# A nanobody against a Bacteroidota acylphosphatase

## The starting interface

The target was an acylphosphatase from Bacteroidota, possibly a single domain of the protein, and the binder was a 122-residue nanobody. All structures and binding changes described here came from computer modelling, and none was measured.

Target sequence: MTALQITISGRVQGVGFRYYIFRAAQELRIKGIIKNLPDGKVYIEAEGDPQNIEIFLEKCREGPPLAYVTHIHITECLPSGYNDFRVAYGY

Starting nanobody: EVQLQASGGGLVQAGGSLRLSCAASGSSFRIYVMAWYRQSPGKERELVAKSTGGTNSYADSVKGRFTISNDAAKNTVDLQMNSLKPEDTAVYYCNAEAAYPGRGTIDIIIVWGQGTQVTVSS

Backbone model:
Amino acid sequence: MTALQITISGRVQGVGFRYYIFRAAQELRIKGIIKNLPDGKVYIEAEGDPQNIEIFLEKCREGPPLAYVTHIHITECLPSGYNDFRVAYGY
Amino acid sequence: EVQLQASGGGLVQAGGSLRLSCAASGSSFRIYVMAWYRQSPGKERELVAKSTGGTNSYADSVKGRFTISNDAAKNTVDLQMNSLKPEDTAVYYCNAEAAYPGRGTIDIIIVWGQGTQVTVSS
Repeated sequence: MTALQITISGRVQGVGFRYYIFRAAQELRIKGIIKNLPDGKVYIEAEGDPQNIEIFLEKCREGPPLAYVTHIHITECLPSGYNDFRVAYGY
Repeated sequence: EVQLQASGGGLVQAGGSLRLSCAASGSSFRIYVMAWYRQSPGKERELVAKSTGGTNSYADSVKGRFTISNDAAKNTVDLQMNSLKPEDTAVYYCNAEAAYPGRGTIDIIIVWGQGTQVTVSS
């Protein structure tokens, strides 16, 4: 079980990024949350098998076609115990 | 600061070949991934080829015709494009990823090169 906090910078809001990542999380059985931040970044907490987490990170680096990812900051963390992967609203 | 320079585009007849080159220069860093993307007018950007260490992958539309190669000593990646079709006409972009590990953290910087036009005439 690997747990990460991921912050993604670039042209990443308003481009379908959260939906793109939600789909990837379902395919890879990643649990956690994704949300837009007020500064224009995207924040993710992700938990899953180490191999699937690496594939999930590849999806984060690529992004959907309209996105331009320029920086990803990753912090290792303890698992929070998420049961699903959710998209947070309010941004 | 890392910069990417793409070259090798141009006009070519269908069935012809071109070789694109992407060179990284600037501040010292370790390249993790190099990739080629393309975008045709009216279409979404698509991944064409990707090199991660010793592993290469390709879009289905170019398999068997395009070959990505990596020169870690020169920090370059080339895309050999054979049996070109008019459908391959696009602006081709390279990008590179560099990882900066820290204490309990990793920062991944992604740099995009400017595009080079490839035009395949019938």

Residues are numbered sequentially along each chain, without an antibody numbering scheme. Every substitution was made in the binder, on the running best of the moment.

In the starting design, CDR3 lay alongside a target strand, as if extending the sheet. Binder Gly104, Ile106, Ile108 and Ile110 made backbone hydrogen bonds with target Glu76, Ile74, Ile72 and Thr70, respectively. Between them, binder Thr105, Asp107 and Ile109 lay against a surface formed by target His71, His73 and Thr75. Arg61, on a target helix, met binder Ile108 and Ile110 and formed a salt bridge with binder Glu97.

The framework also took part. Binder Glu44 and Arg45 rested on target Pro65, and Arg45 hydrogen-bonded to the backbone of target Ala67. Binder Trp112 lay against target Tyr68 and bonded to the backbone of target Val69.

## Position 110 and CDR1

Ile110Val shortened a CDR3 side chain that touched target Arg61, Val69 and Thr70. The variant was predicted to bind more weakly than the starting design. Valine kept the backbone pairing but no longer reached Arg61, and binder Trp112 lost its bond to target Val69. One carbon fewer probably left this spot underfilled.

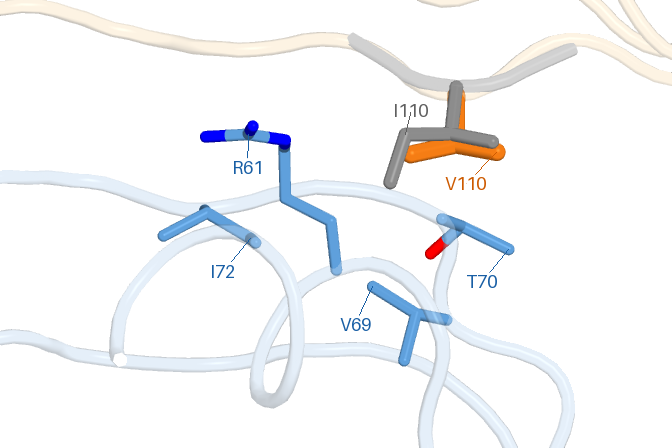
Ile110Val near target Arg61, Val69, Thr70 and Ile72, with the old side chain gray, the new one orange and target residues blue. The close-ups each come from a single predicted structure, whose polar contacts are dashed; the text goes by what most predictions agree on, which may be fewer bonds.

Phe29Tyr added a hydroxyl to a CDR1 residue with no steady target contact. Binding came out as probably tighter, and the variant became the running best. Tyr29 made no steady contact either, so the contacts did not explain the gain.

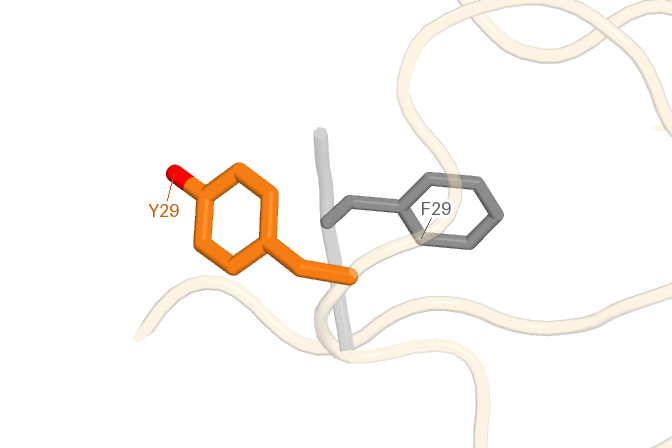
Phe29Tyr, with no target residue close enough to be drawn.

Ile110Leu moved the branch point of the side chain lying on target Arg61, Val69 and Thr70. In the model, this binder held the target more loosely. Leucine touched target Ile72 in place of Arg61, and binder Ile108 also left Arg61. A new salt bridge between binder Lys50 and target Glu58 apparently did not make up for the lost packing.

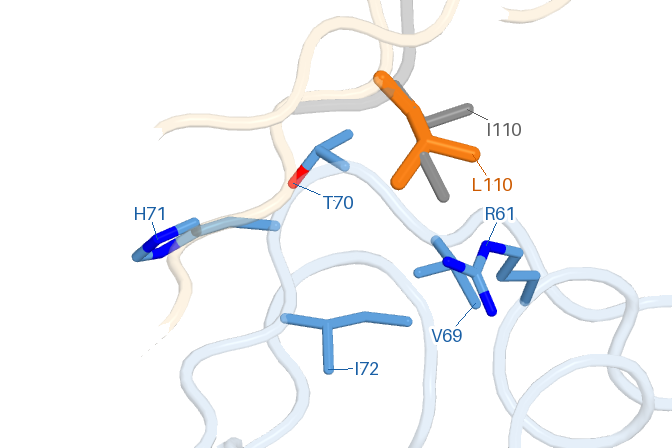
Ile110Leu beside target Arg61 and Val69 through Ile72.

## The CDR3 strand and its surroundings

Ile106Asp/Asp107Glu changed two neighbours. Ile106 paired by its backbone with target Ile74, while Asp107 touched and hydrogen-bonded to target His71 and His73. Predicted binding was far weaker, and the variant had no reliable placement on the target. Aspartate favors strands much less than isoleucine and may have disturbed the pairing, though the longer acid at 107 could also have contributed.

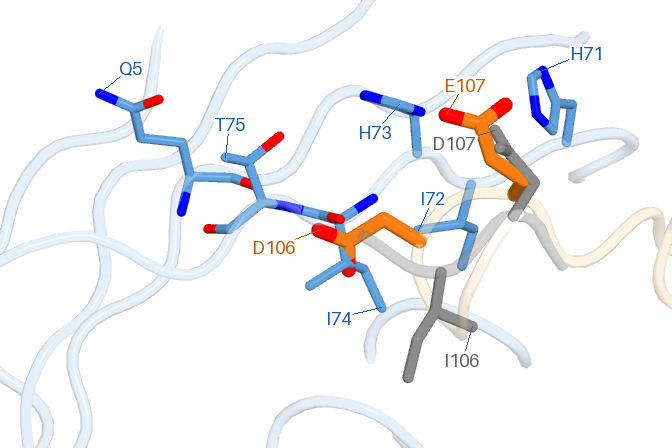
Ile106Asp/Asp107Glu laid onto the earlier design's pose, near target Gln5 and His71 through Thr75.

Tyr32Asp/Gly104Met replaced a CDR1 residue without steady contacts and the glycine paired with target Glu76. The pair was judged probably looser than the running best. Met104 kept the backbone bond without adding a contact, and Asp32 made no steady one. As with Ile110Leu, binder Lys50 gained a salt bridge to target Glu58 while binder Ile108 came off target Arg61, again suggesting a poor trade.

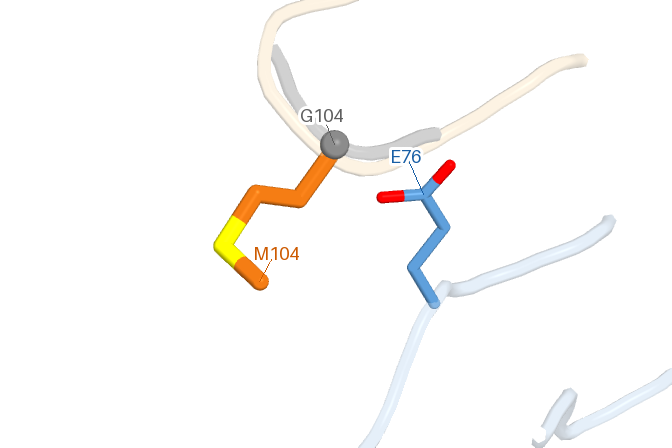
Gly104Met beside target Glu76.

Tyr32Phe/Ile110Gly removed a hydroxyl away from any steady contact, along with the whole side chain that met target Arg61, Val69 and Thr70. The modelled binder held the target far more loosely and found no dependable pose. Glycine was the likelier cause, since it offers no side-chain packing and makes a strand more flexible, but it was not tested alone.

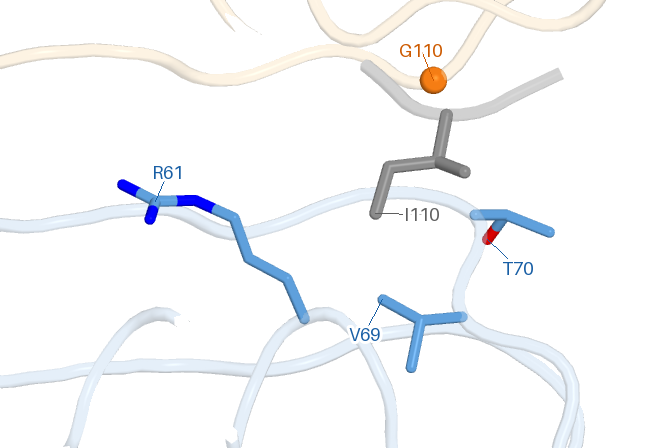
Ile110Gly near target Arg61, Val69 and Thr70.

Thr105Leu altered the residue resting on target His73 and Thr75. This variant was expected to show far weaker binding, and its position on the target became uncertain. Threonine is small, polar and branched at the beta carbon, which suits an exposed strand. Leucine may have been too bulky or too nonpolar for this surface.

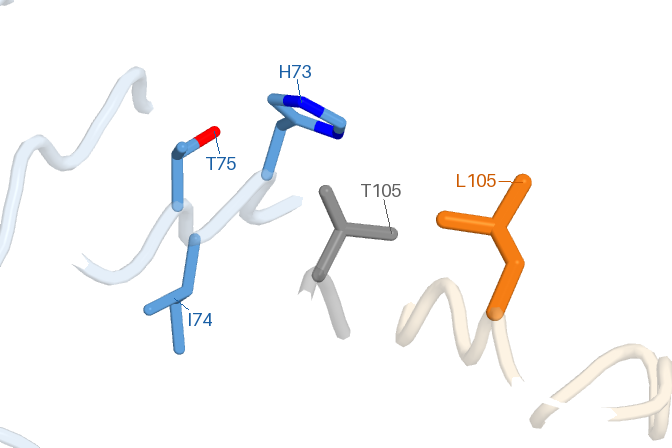
Thr105Leu laid onto the earlier design's pose, beside target His73, Ile74 and Thr75.

Glu97Arg reversed the charge of a residue that both leaned on target Arg61 and formed a salt bridge with it. Binding was probably far looser, with no convincing complex in the model. Repulsion between the two arginines, perhaps together with crowding, was the natural explanation.

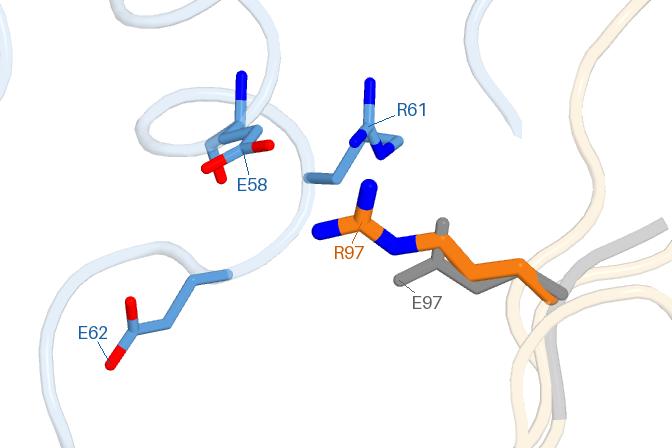
Glu97Arg laid onto the earlier design's pose, near target Glu58, Arg61 and Glu62.

Gly104Val/Asp107Val put valines in place of the backbone partner of target Glu76 and the side-chain partner of target His71 and His73. The binder was predicted to hold the target far more loosely, and no clear binding mode emerged. Valine cannot make the side-chain hydrogen bonds that aspartate made with the histidines, and it may also have restricted the backbone at 104.

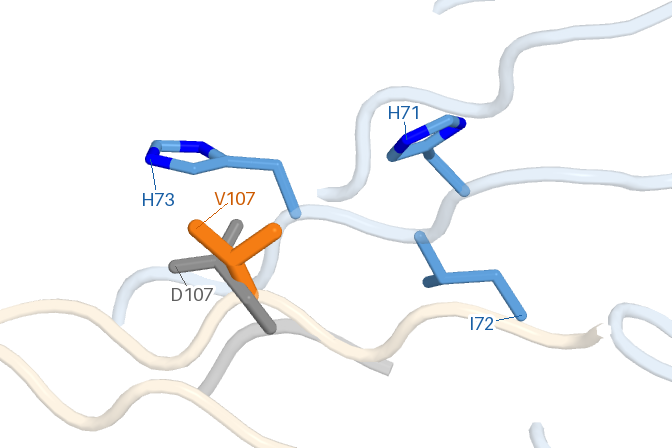
Asp107Val beside target His71, Ile72 and His73.

Glu97Trp/Ile109Thr replaced the salt-bridge partner of target Arg61 and an isoleucine lying on target His71. Expected binding was far weaker than for the running best, without a trustworthy pose. Tryptophan may have crowded Arg61, while threonine offered His71 less nonpolar surface. The two effects could not be separated.

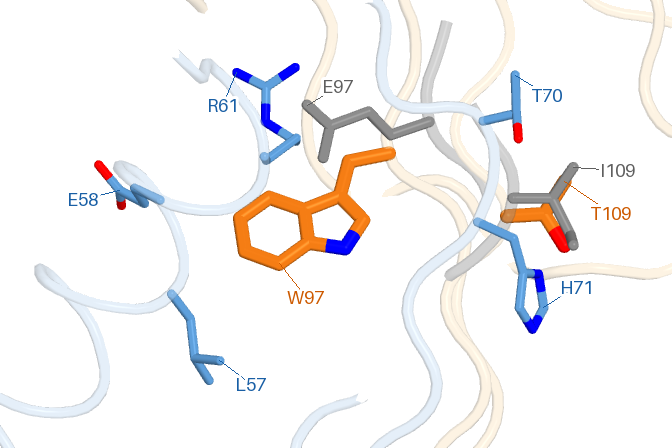
Glu97Trp/Ile109Thr near target Leu57, Glu58, Arg61, Thr70 and His71.

Ile108Val took one carbon from the residue that touched target Arg61 and paired with target Ile72. The variant came out as probably far looser, and the model could not place it with confidence. Valine suits strands well, so the loss pointed to a need for isoleucine's extra reach.

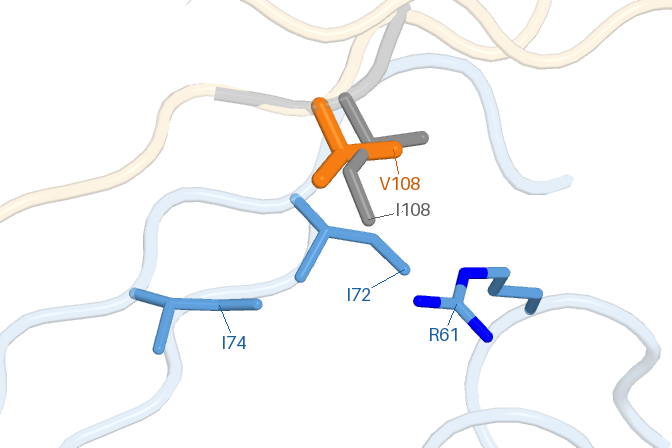
Ile108Val near target Arg61, Ile72 and Ile74.

## Around target Arg61

Tyr32Phe/Glu97Gln removed the hydroxyl from a residue without steady contacts and neutralized the acid paired with target Arg61. This binder was modelled as holding the target more tightly and became the running best, with Tyr29 retained. Phe32 now lay against Arg61, and Gln97 touched it and hydrogen-bonded to it. Binder Tyr37 gained packing and a hydrogen bond with target Glu62, although binder Trp112 lost its bond to target Val69. Fuller coverage of the helix seemed to outweigh the lost salt bridge, but neither substitution could be credited alone.

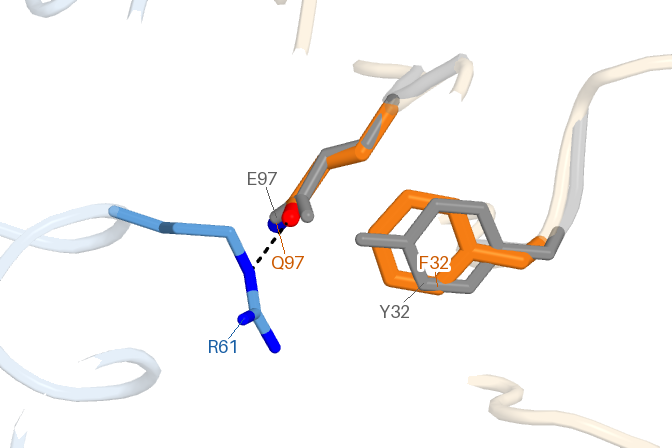
Tyr32Phe/Glu97Gln around target Arg61.

Phe32Met/Gln97Glu changed both of those partners of target Arg61. The prediction was for weaker binding than the running best. The salt bridge and the Trp112 bond returned, but Met32 made no steady contact and binder Tyr37 let go of target Glu62. This supported the idea that covering the helix mattered more than a charge pair at 97.

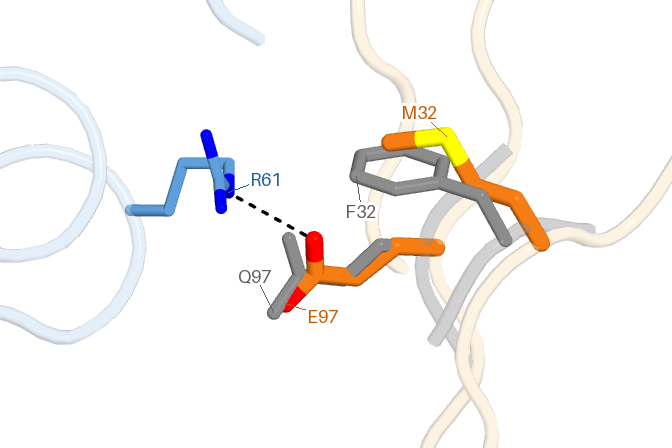
Phe32Met/Gln97Glu around target Arg61.

Ile108Gln/Ile110Thr made polar the two isoleucines that touched target Arg61 and paired with target Ile72 and Thr70. Binding was probably far looser, and no reliable arrangement was found. These side chains faced a largely nonpolar patch, including the aliphatic stem of Arg61, where polar groups would likely shed water for little return.

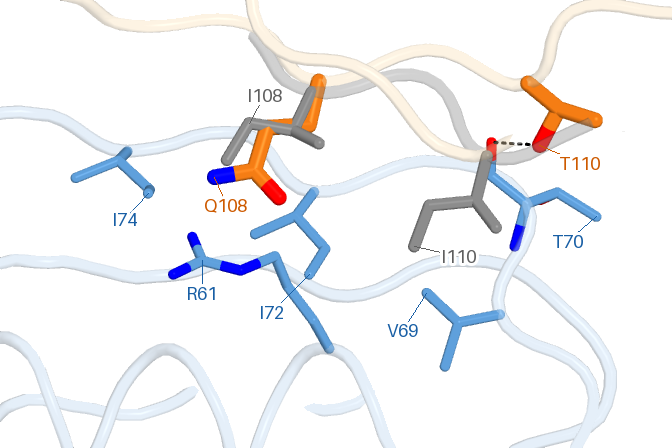
Ile108Gln/Ile110Thr near target Arg61, Val69, Thr70, Ile72 and Ile74.

Phe32Tyr/Thr55Ile restored the hydroxyl to the ring lying on target Arg61 and changed a CDR2 residue with no steady contact. The modelled binder held the target far more loosely and lacked a well-defined pose. Tyr32 had been compatible with the interface in earlier designs, so either it fitted poorly alongside Gln97 or Ile55 acted indirectly. The contacts did not settle which.

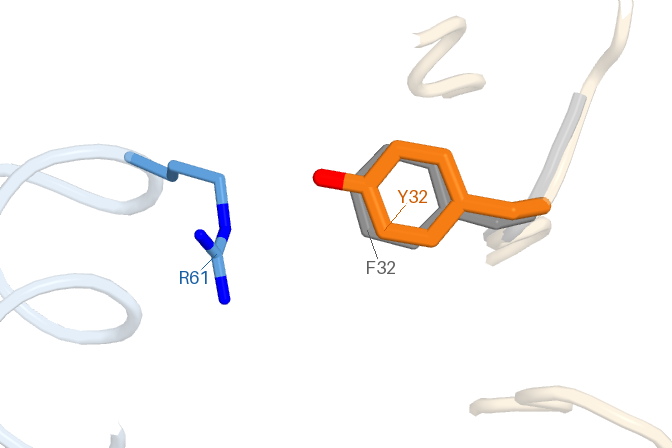
Phe32Tyr beside target Arg61.

Phe32Leu/Asp107Glu replaced the ring on target Arg61 and lengthened the acid bonded to target His71 and His73. Predicted binding was far weaker, though the complex kept a recognizable pose. Glu107 preserved the histidine contacts, whereas Leu32 only grazed Arg61. Binder Tyr37 lost target Glu62, and binder Arg45 came off target Pro65. That pattern pointed toward the missing ring without clearing Glu107.

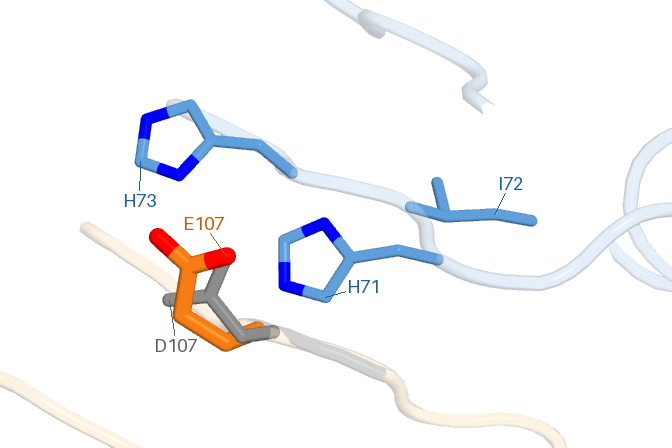
Asp107Glu beside target His71, Ile72 and His73.

Thr52Glu/Ile110Leu put an acid at a CDR2 position with no steady contact and reshaped the side chain on target Arg61, Val69 and Thr70. The pair was rated probably tighter and became the running best. Glu52 formed a salt bridge with Arg61, despite sitting near the like-charged target Glu58. Leu110 kept all of isoleucine's contacts this time, and binder Trp112 regained its bond to target Val69. Ile110Leu alone had fared worse in an earlier design, so Glu52 was a plausible source of the gain, but Phe32 and Gln97 may also have changed how leucine fitted.

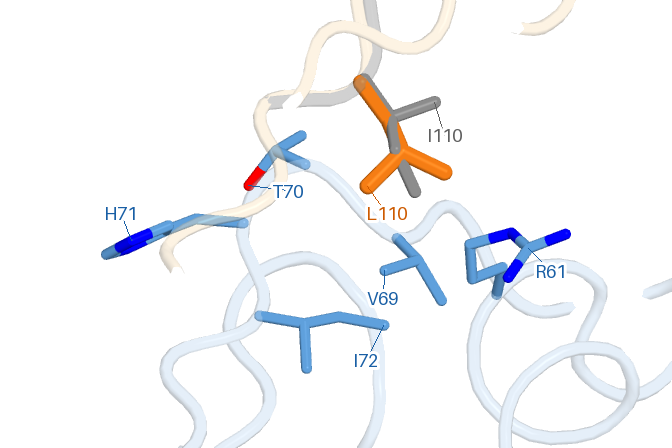
Ile110Leu beside target Arg61 and Val69 through Ile72.

## The middle of the CDR3 strand

Thr105Tyr/Ile108Phe introduced aromatic rings where threonine touched target His73 and Thr75 and isoleucine touched target Arg61. The variant was expected to bind far more weakly, and its docking became uncertain. Either ring may have been too large for a closely paired strand, and both positions had already proved sensitive to smaller changes.

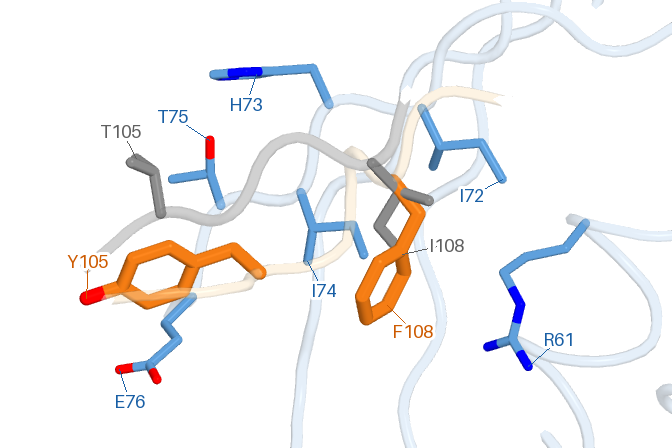
Thr105Tyr/Ile108Phe laid onto the earlier design's pose, near target Arg61 and Ile72 through Glu76.

Ile106Leu/Ile108Thr replaced the backbone partners of target Ile74 and Ile72, the second of which also met target Arg61. Binding came out as probably far looser, with no dependable pose. Threonine is about as short as valine and more polar, so position 108 may have been enough to explain the loss. Leu106 was not tested separately.

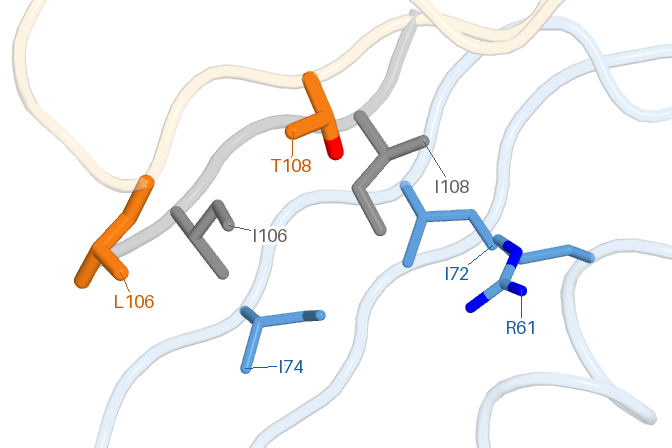
Ile106Leu/Ile108Thr laid onto the earlier design's pose, near target Arg61, Ile72 and Ile74.

## The resulting design

The best design overall carried Phe29Tyr/Tyr32Phe/Thr52Glu/Glu97Gln/Ile110Leu. It was predicted to bind far better than the starting nanobody, through a confidently modelled interface. The CDR3 strand pairing remained, and binder Arg45 now also formed a salt bridge with target Glu62 and a hydrogen bond to its backbone.

Final nanobody: EVQLQASGGGLVQAGGSLRLSCAASGSSYRIFVMAWYRQSPGKERELVAKSEGGTNSYADSVKGRFTISNDAAKNTVDLQMNSLKPEDTAVYYCNAQAAYPGRGTIDIILVWGQGTQVTVSS

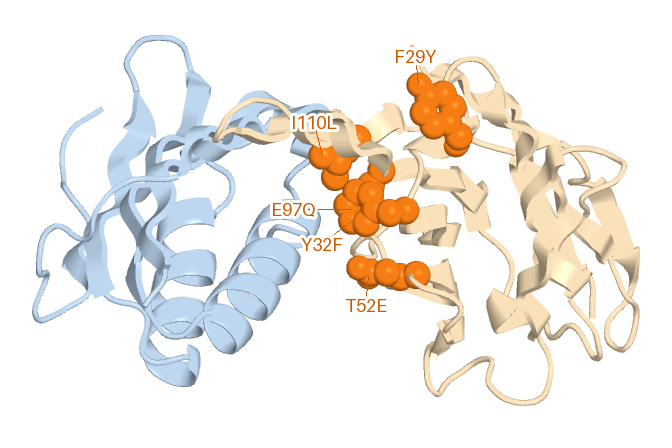
The whole final complex, with the target pale blue, the binder pale orange and side chains that differ from the start as orange spheres.

## What this target wants from a binder

The predictions favored a CDR3 strand, residues 104 to 110, paired with target Thr70 through Glu76. They favored isoleucine at 108, where every variant with a replacement lost its pose, and a full-sized aliphatic residue at 110, either isoleucine or, in the final setting, leucine. Thr105 and Asp107 suited the polar surface around the target histidines. Gly104, Ile106 and Ile109 were best retained, although they were only ever changed in pairs.

On the target helix, the predictions favored surrounding Arg61 with an aromatic ring from binder Phe32, a neutral hydrogen-bonding amide from Gln97 and an acid from Glu52, each adopted as half of a pair. Binder Tyr37, Glu44, Arg45 and Trp112 completed the interface from target Glu62 to Val69, but were never varied. Tyr29 helped without a steady contact.

The predictions argued against a positive charge at 97, bulkier residues at 105, shorter or polar residues at 108 and 110, and giving up the phenylalanine at 32. An added salt bridge was not enough to improve predicted binding when packing around target Arg61 was lost.